# Nanobody contacts on the strands of an acyl-CoA thioester hydrolase

The surface that this nanobody covers on the *Castellaniella* acyl-CoA thioester hydrolase consists mainly of β-strands, bordered by the end of the chain. Small residues leave parts of it open, with charged and polar side chains around them.

Target sequence: MPPDRTNPPGELSIRVYYEDTDAGGVVYYANYLKFFERGRTEWLRALGMDQHTLATQERMMFVVKHADIAYRQPARLDDRILVRTAVTGLGASTIRFGQQALRDDTLLASADIQVCTVHALSFKPIRLSPSIRDLLEKALH

Starting nanobody: QLQLVESGGGLVQAGGSMRLSCAASRNVYELSVGWHRQAPGKQRELVAKIVFSRTDYADSVKGRFTISRDNTKNTVYLQMNSLKVEDTAVYYCAAIDFFEKEEYWGQGTQVTVSS

The two are predicted to dock like this:
């Protein structure tokens, strides 16, 4: 029997722990940013773009330039959230991501996230390398 | 499923303005909703699109057309100013769901710009 915990590319399962909730017992809204960040990190890793290796070998990091988040329904302690990540656009030094947080089939939150590629030491914008651009363009399709 | 219904087309003189509406059967904030046009004998082309707060325009319409959305009415608008005869086309509303990999199209609305 194949592992039932193997996620397709662009999907990450997160269990809500006590630390993720506020006094009302629901996920504090800012923690969705953390869930989405983990989703993007694992999406990039699946493409061979481990962010630690990119910083040390390519002198390149991804930083969030803009985040637009819509909150639909609360998540609670012990919920299992599925984070879905897709690339929705590419610029010279930017990547746009669409992300969703789901409980079963219920949409809890969604996001449009723009990241900028920057030099790992100076934090100034740099262009996507041709090899990285090629990988990201294939993921668009 | 998702249904899209365009309205607002018609006849307008060059230099004039017109607003198209695309009424969606449900909220489309997270979908890529766009206006495409097809002139007689031409291929259909993207004119403008909106997803979340991000908008994009074809070069031929930049500065003249504005796409916007009213989420309370599930409606996407295309405000067309400084119209030219070459803007004459059937305008289609389309929505793309990147996660479900589905496309939805309206039936189109005719825009005719007379000189």
């Amino acid at each position: 029997m194949p592992p039932d915990r193997t996620n397709p590319p662009g999907e990450l399962s997160i269990r809500v722990y006590y630390e993720d909730t506020d006094a009302g017992g629901v996920v504090y809204y800012a923690n969705y940013l953390k869930f989405f960040e983990r989703g993007r990190t694992e999406w990039l890793r699946a493409l061979g773009m481990d962010q630690h290796t990119l910083a040390t070998q390519e002198r390149m990091m991804f930083v969030v330039k803009h985040a637009d988040i819509a909150y639909r329904q609360p998540a609670r302690l012990d919920d299992r959230i599925l984070v879905r990540t897709a690339v929705t656009g590419l610029g010279a030094s930017t990547i746009r991501f669409g992300q969703q947080a789901l409980r079963d089939d219920t949409l809890l939150a969604s996001a449009d996230i723009q990241v900028c590629t920057v030099h790992a030491l100076s934090f100034k914008p740099i262009r996507l390398s041709p090899s990285i651009r090629d990988l990201l363009e294939k993921a668009l399709h | 499923q998702l249904q899209l219904v365009e309205s607002g087309g018609g006849l307008v003189q060059a230099g004039g303005s017109m607003r198209l509406s695309c009424a969606a059967s449900r909220n489309v904030y997270e979908l890529s909703v766009g206006w495409h046009r097809q002139a007689p004998g031409k291929q259909r082309e993207l004119v403008a699109k909106i997803v979340f707060s991000r908008t994009d325009y074809a070069d031929s319409v930049k500065g003249r057309f504005t796409i916007s959305r009213d989420n309370t009415k599930n409606t996407v608008y295309l405000q067309m100013n400084s119209l030219k005869v070459e803007d004459t086309a059937v305008y289609y509303c389309a929505a793309i769901d990147f996660f479900e990999k589905e496309e939805y199209w309206g039936q189109g609305t005719q825009v005719t710009v007379s000189s």

Numbering is sequential along each chain and follows no antibody scheme. All structures and outcomes are computed predictions, untested by experiment. Each step mutates the baseline, the best design so far, and its mutations are carried forward only if predicted binding improves.

## Contacts across the three binding loops

The first step is R54H+F99G. In the binder's CDR2, R54 rests against the like-charged target R96. In CDR3, F99 lies over target R84, T85, A86, G98, Q99 and Q100, with a backbone hydrogen bond to R84. Relative to the baseline, predicted binding deteriorates sharply. No reliable pose emerges. Losing the broad ring contact is a plausible cause, though the two mutations cannot be separated.

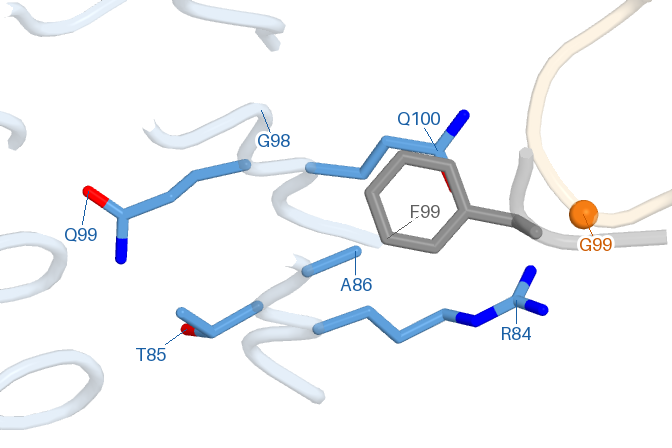
F99G laid onto the earlier pose, with the old side chain gray, the new residue orange, and target residues including R84, A86 and Q100 blue. Each close-up shows one of several predicted models, with close polar atoms joined by dashes; only those that persist from model to model count as bonds in the text.

Y29L+F52W alters binder Y29 in CDR1, which hydrogen-bonds to target D68 and touches A70, and binder F52 in CDR2, which contacts target D68, S110, A111 and D112. Binding is predicted to improve over the baseline, and both mutations are kept. L29 only grazes target A70 and R72, while W52 adds I69 and A70 to the old contacts. The wider ring may account for the gain, but neither mutation is isolated.

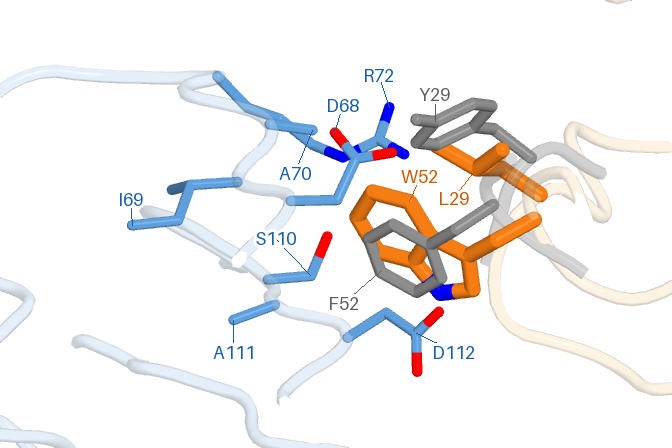
F52W and Y29L with target D68, I69, A70, R72 and S110 to D112.

E30H+R54W replaces binder E30, which pairs with target R72 and hydrogen-bonds to S110, and binder R54, which now forms a salt bridge with target D112 beside R96. With these mutations, predicted affinity falls steeply. The complex has no dependable arrangement, perhaps because both charge pairs are removed.

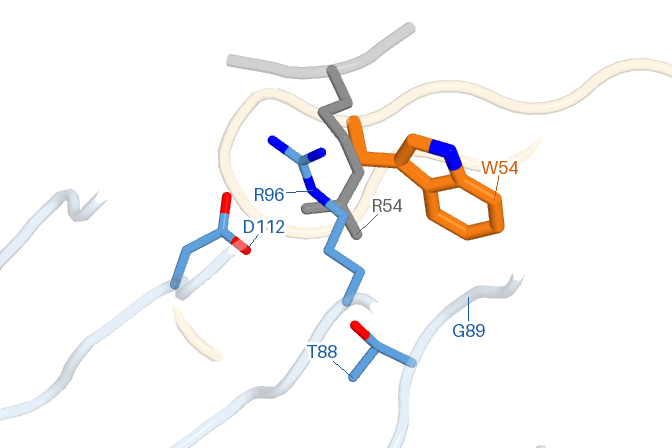
R54W with target T88, G89, R96 and D112.

F99Y adds a hydroxyl to the binder ring lying across target R84 to A86 and G98 to Q100. Relative to the baseline, modelled binding deteriorates greatly. The nanobody cannot be placed with confidence, suggesting that this site lacks room or a partner for the hydroxyl.

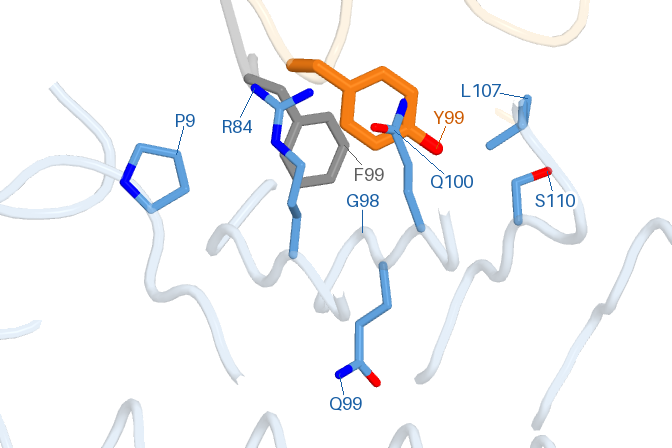
F99Y laid onto the earlier pose, near target P9, R84, Q100 and L107.

S32Y enlarges a CDR1 residue that has no consistent contact with the target. Predicted binding deteriorates severely versus the baseline. No credible pose results, and the contacts do not explain why.

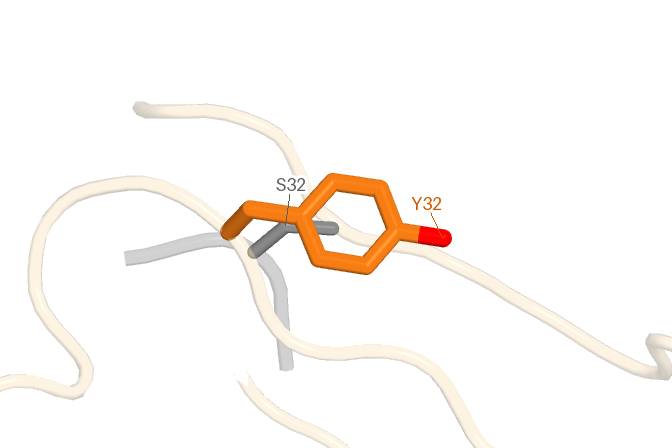
S32Y, with no target residue close enough to be drawn.

L29W puts an indole where the binder's leucine brushes target A70 and R72. With it, expected affinity falls. W29 only skims R72, and binder E30 loses its packing against target S110. The extra bulk seems to disturb a neighbour without gaining useful contact.

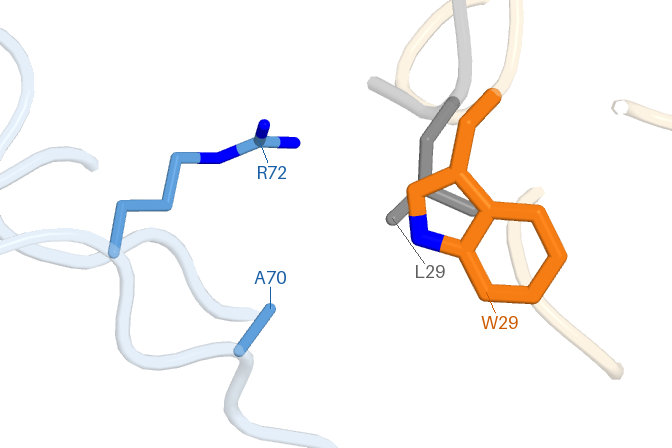
L29W beside target A70 and R72.

F99Q substitutes a flexible amide for the binder ring covering target A86, G98 and their neighbours. Relative to the baseline, computed binding is far weaker. The pose becomes uncertain, probably because glutamine cannot supply a flat, nonpolar face.

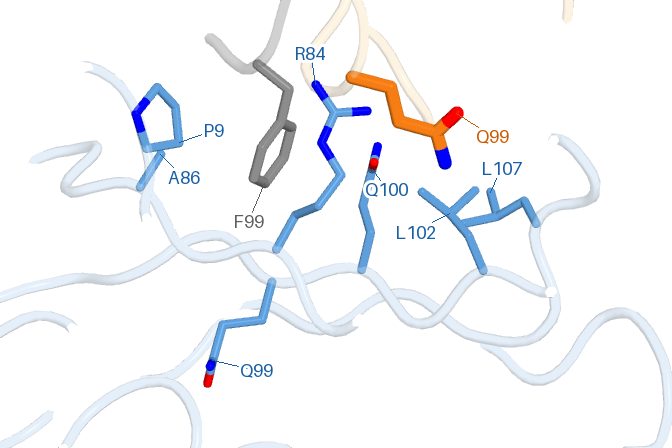
F99Q laid onto the earlier pose, among target R84, A86, Q99 and Q100.

## CDR1 and CDR2 near target D68

L29Y+V51I+S53N changes binder L29, in light contact with target A70 and R72, and binder V51 and S53, neither of which steadily touches the target in this baseline. Predicted binding improves, and all three mutations join W52 in the new baseline. The restored Y29 and the new N53 each lightly touch target D68, I51 makes no steady contact, and W52 loses target I69. Polar groups near the aspartate may help, but such faint contacts do not identify the source of the gain.

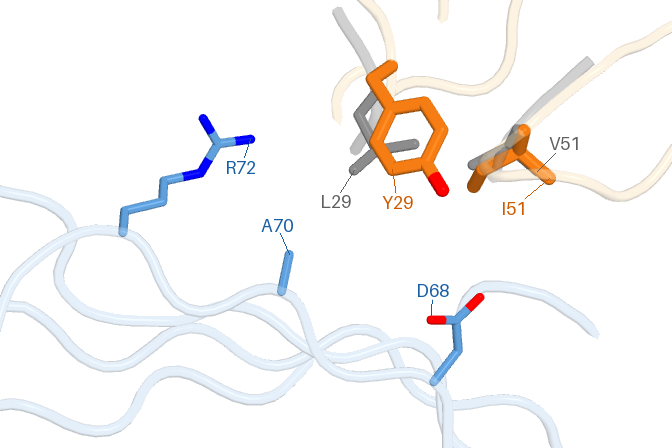
L29Y and V51I with target D68, A70 and R72.

## The CDR3 rings and the surrounding contacts

N53D+F98V+F99Y alters three binder residues: N53 beside target D68, F98 against target T88 and L140, and F99, which keeps its packing on the strands but no longer its backbone hydrogen bond. With this combination, predicted affinity falls sharply. No trustworthy pose remains. F99Y alone had a similar effect, and placing an aspartate near D68 may add repulsion.

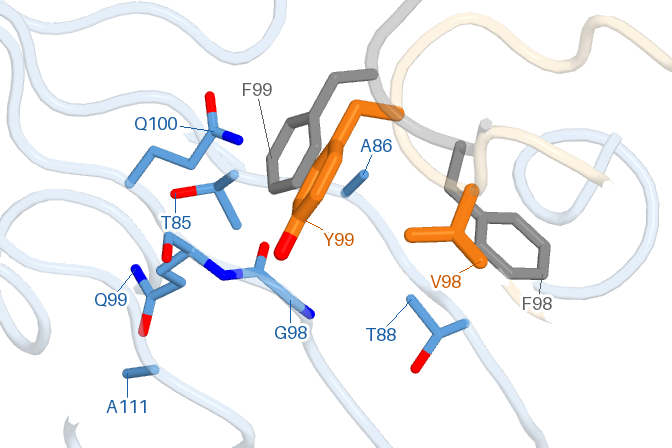
F99Y and F98V laid onto the earlier pose, with target A86, T88, G98 and Q100.

E30D+F98I shortens the binder acid that reaches target R72 and S110, and replaces the ring on target T88 and L140. Relative to the baseline, predicted binding deteriorates greatly. D30 loses the salt bridge and merely grazes target Q100, L107 and S110, while I98 meets target H141 through packing and a backbone hydrogen bond. Binder W52 trades target D68, A70 and S110 for G98, suggesting that the shorter side chains together shift the interface.

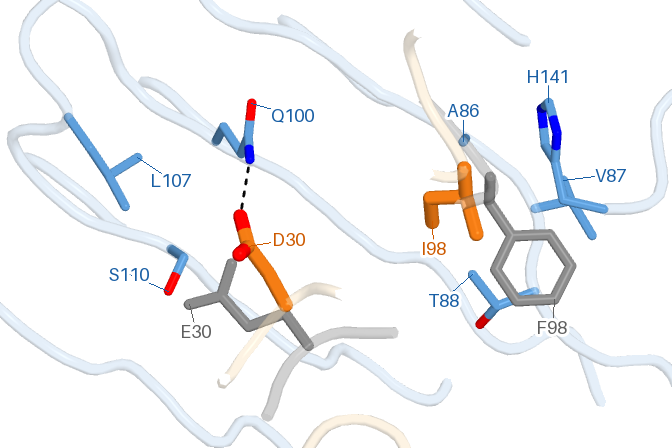
E30D and F98I with target T88, Q100, L107, S110 and H141.

R54L+F98L+F99L places leucine at the binder position contacting target R96 and D112, and at both rings, which cover target T88, L140 and the patch around G98. Modelled binding deteriorates severely versus the baseline. There is no convincing pose, so hydrophobicity alone seems insufficient to replace the charge and rings together.

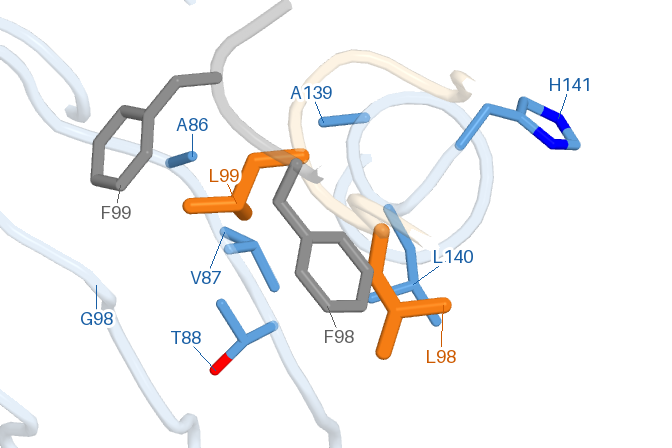
F99L and F98L laid onto the earlier pose, near target A86, T88, G98 and L140.

F99V exchanges the binder ring spanning target R84 to A86 and G98 to Q100 for a short, branched side chain. With valine, computed affinity falls steeply. The pose is unresolved, plausibly because valine cannot cover both strands.

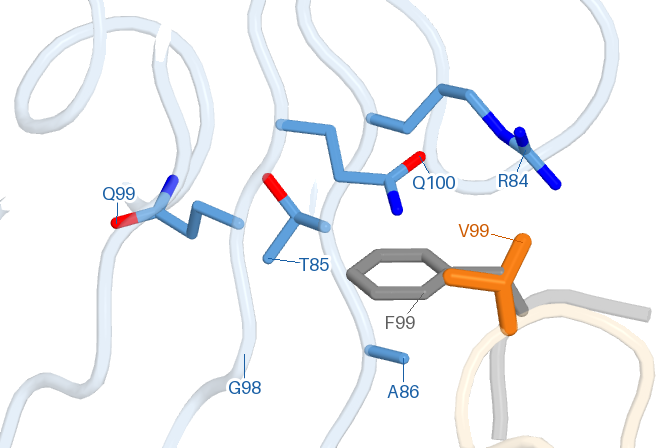
F99V laid onto the earlier pose, over target R84 to A86 and G98 to Q100.

## CDR2 and CDR3 across the strands

W52Y+F98I changes binder W52, which contacts target D68, A70 and S110 to D112, and binder F98, which rests on target T88 and L140. Relative to the baseline, predicted binding deteriorates. Y52 settles against target G98, A111 and D112, while I98 scarcely reaches A86, T88 and H141. Binder E30 gains contact with target L107, and binder N53 a hydrogen bond to target D68. Looser packing at position 98 may outweigh these additions.

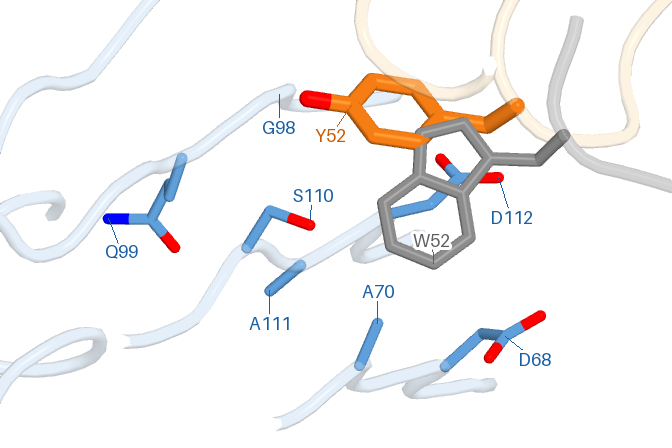
W52Y with target D68, G98, A111 and D112.

F99A trims the binder ring over target A86, G98 and their neighbours to a methyl group. Binding is predicted to deteriorate greatly versus the baseline. No reliable placement is found, consistent with a patch that needs the whole ring to fill it.

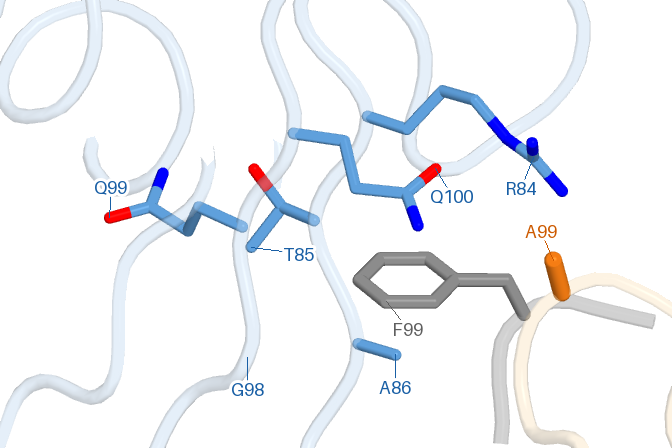
F99A laid onto the earlier pose, facing target R84 to A86 and G98 to Q100.

F99H+E100Q puts a polar ring on that same patch and neutralizes binder E100, the salt-bridge partner of target R84. With this pair, expected affinity falls sharply. The pose is again uncertain, and either the changed ring or the lost charge could be responsible.

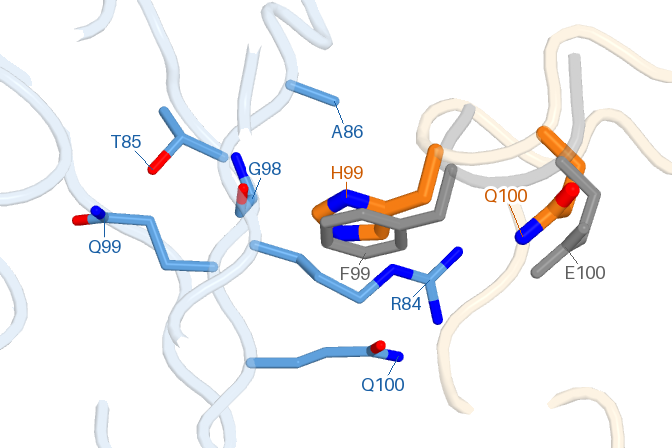
F99H and E100Q laid onto the earlier pose, with target R84, A86, G98 and Q100.

W52Y alone replaces the binder indole lying against target D68, A70 and S110 to D112. Relative to the baseline, predicted binding improves greatly, and the mutation is kept. Y52 contacts target G98, A111 and D112 and hydrogen-bonds to the A111 backbone. Binder E30 exchanges its salt bridge with target R72 for packing and a hydrogen bond with target Q100, and binder N53 bonds to target D68. The hydroxyl probably anchors the ring in a way that phenylalanine and tryptophan do not. This also points to F98I as the liability in W52Y+F98I.

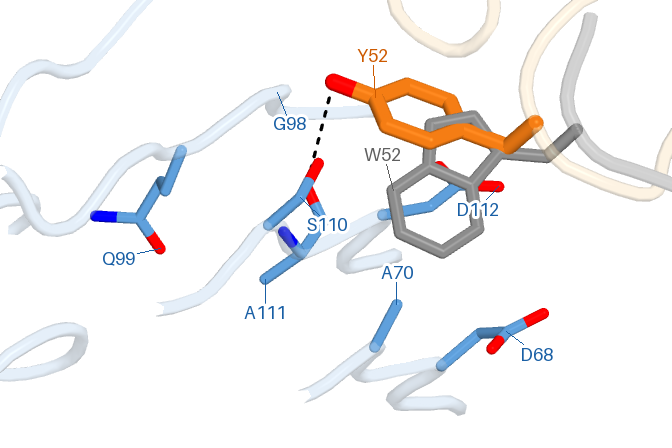
W52Y among target D68, A70, G98 and S110 to D112.

F98L substitutes an aliphatic side chain for the binder ring on target T88 and L140. Predicted binding deteriorates severely versus the baseline. L98 contacts target H141 instead, binder F99 loses target G98, and binder E30 returns from target Q100 to R72. The ring at position 98 therefore appears to help seat the wider interface.

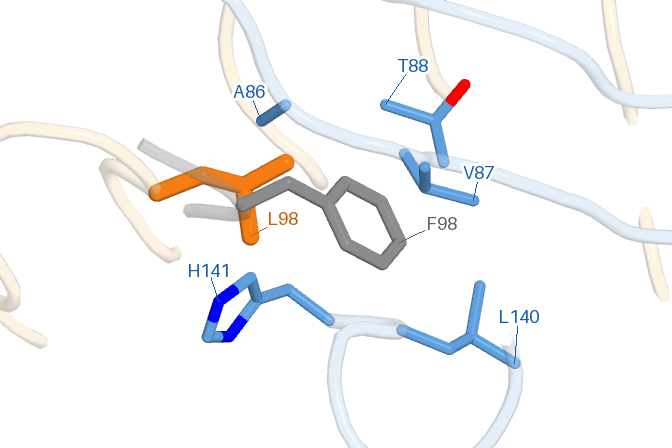
F98L with target A86, V87, T88, L140 and H141.

## The interface as a whole

The best design carries V51I+F52Y+S53N relative to the start and is predicted to bind far better, with a confidently modelled interface.

Final nanobody: QLQLVESGGGLVQAGGSMRLSCAASRNVYELSVGWHRQAPGKQRELVAKIIYNRTDYADSVKGRFTISRDNTKNTVYLQMNSLKVEDTAVYYCAAIDFFEKEEYWGQGTQVTVSS

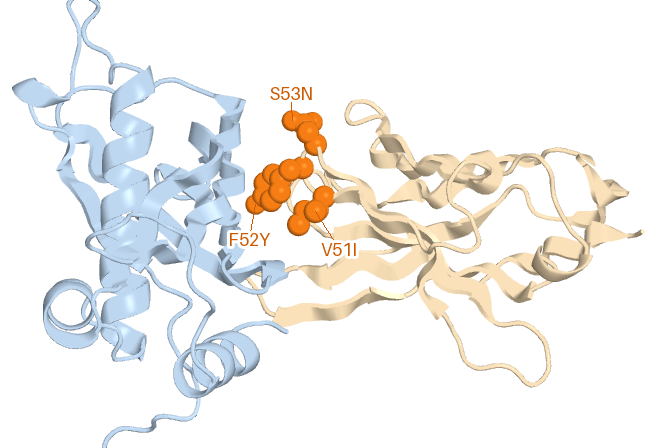
The final complex, with the target pale blue, the binder pale orange and the side chains that differ from the start as orange spheres.

The predictions favor three aromatic residues on the binder. F99 spans the target strands around A86 and G98, F98 covers target T88 and L140, and Y52 combines ring packing with a hydrogen bond to the target A111 backbone. Single mutations support each of these preferences.

Around the rings, the favored design pairs binder E30 with target Q100 and S110, binder N53 with target D68, binder R54 with target D112, and binder E100 with target R84. Binder I51 adds nonpolar contact with target T88. These choices are less certain, because each position changes only in combination with others.

The predictions argue against smaller or more polar residues at binder position 99, where even tyrosine is costly, and against aliphatic replacements at 98. They also disfavor tryptophan at 29, tyrosine at 32 and, more tentatively, removal of the charges around the rings.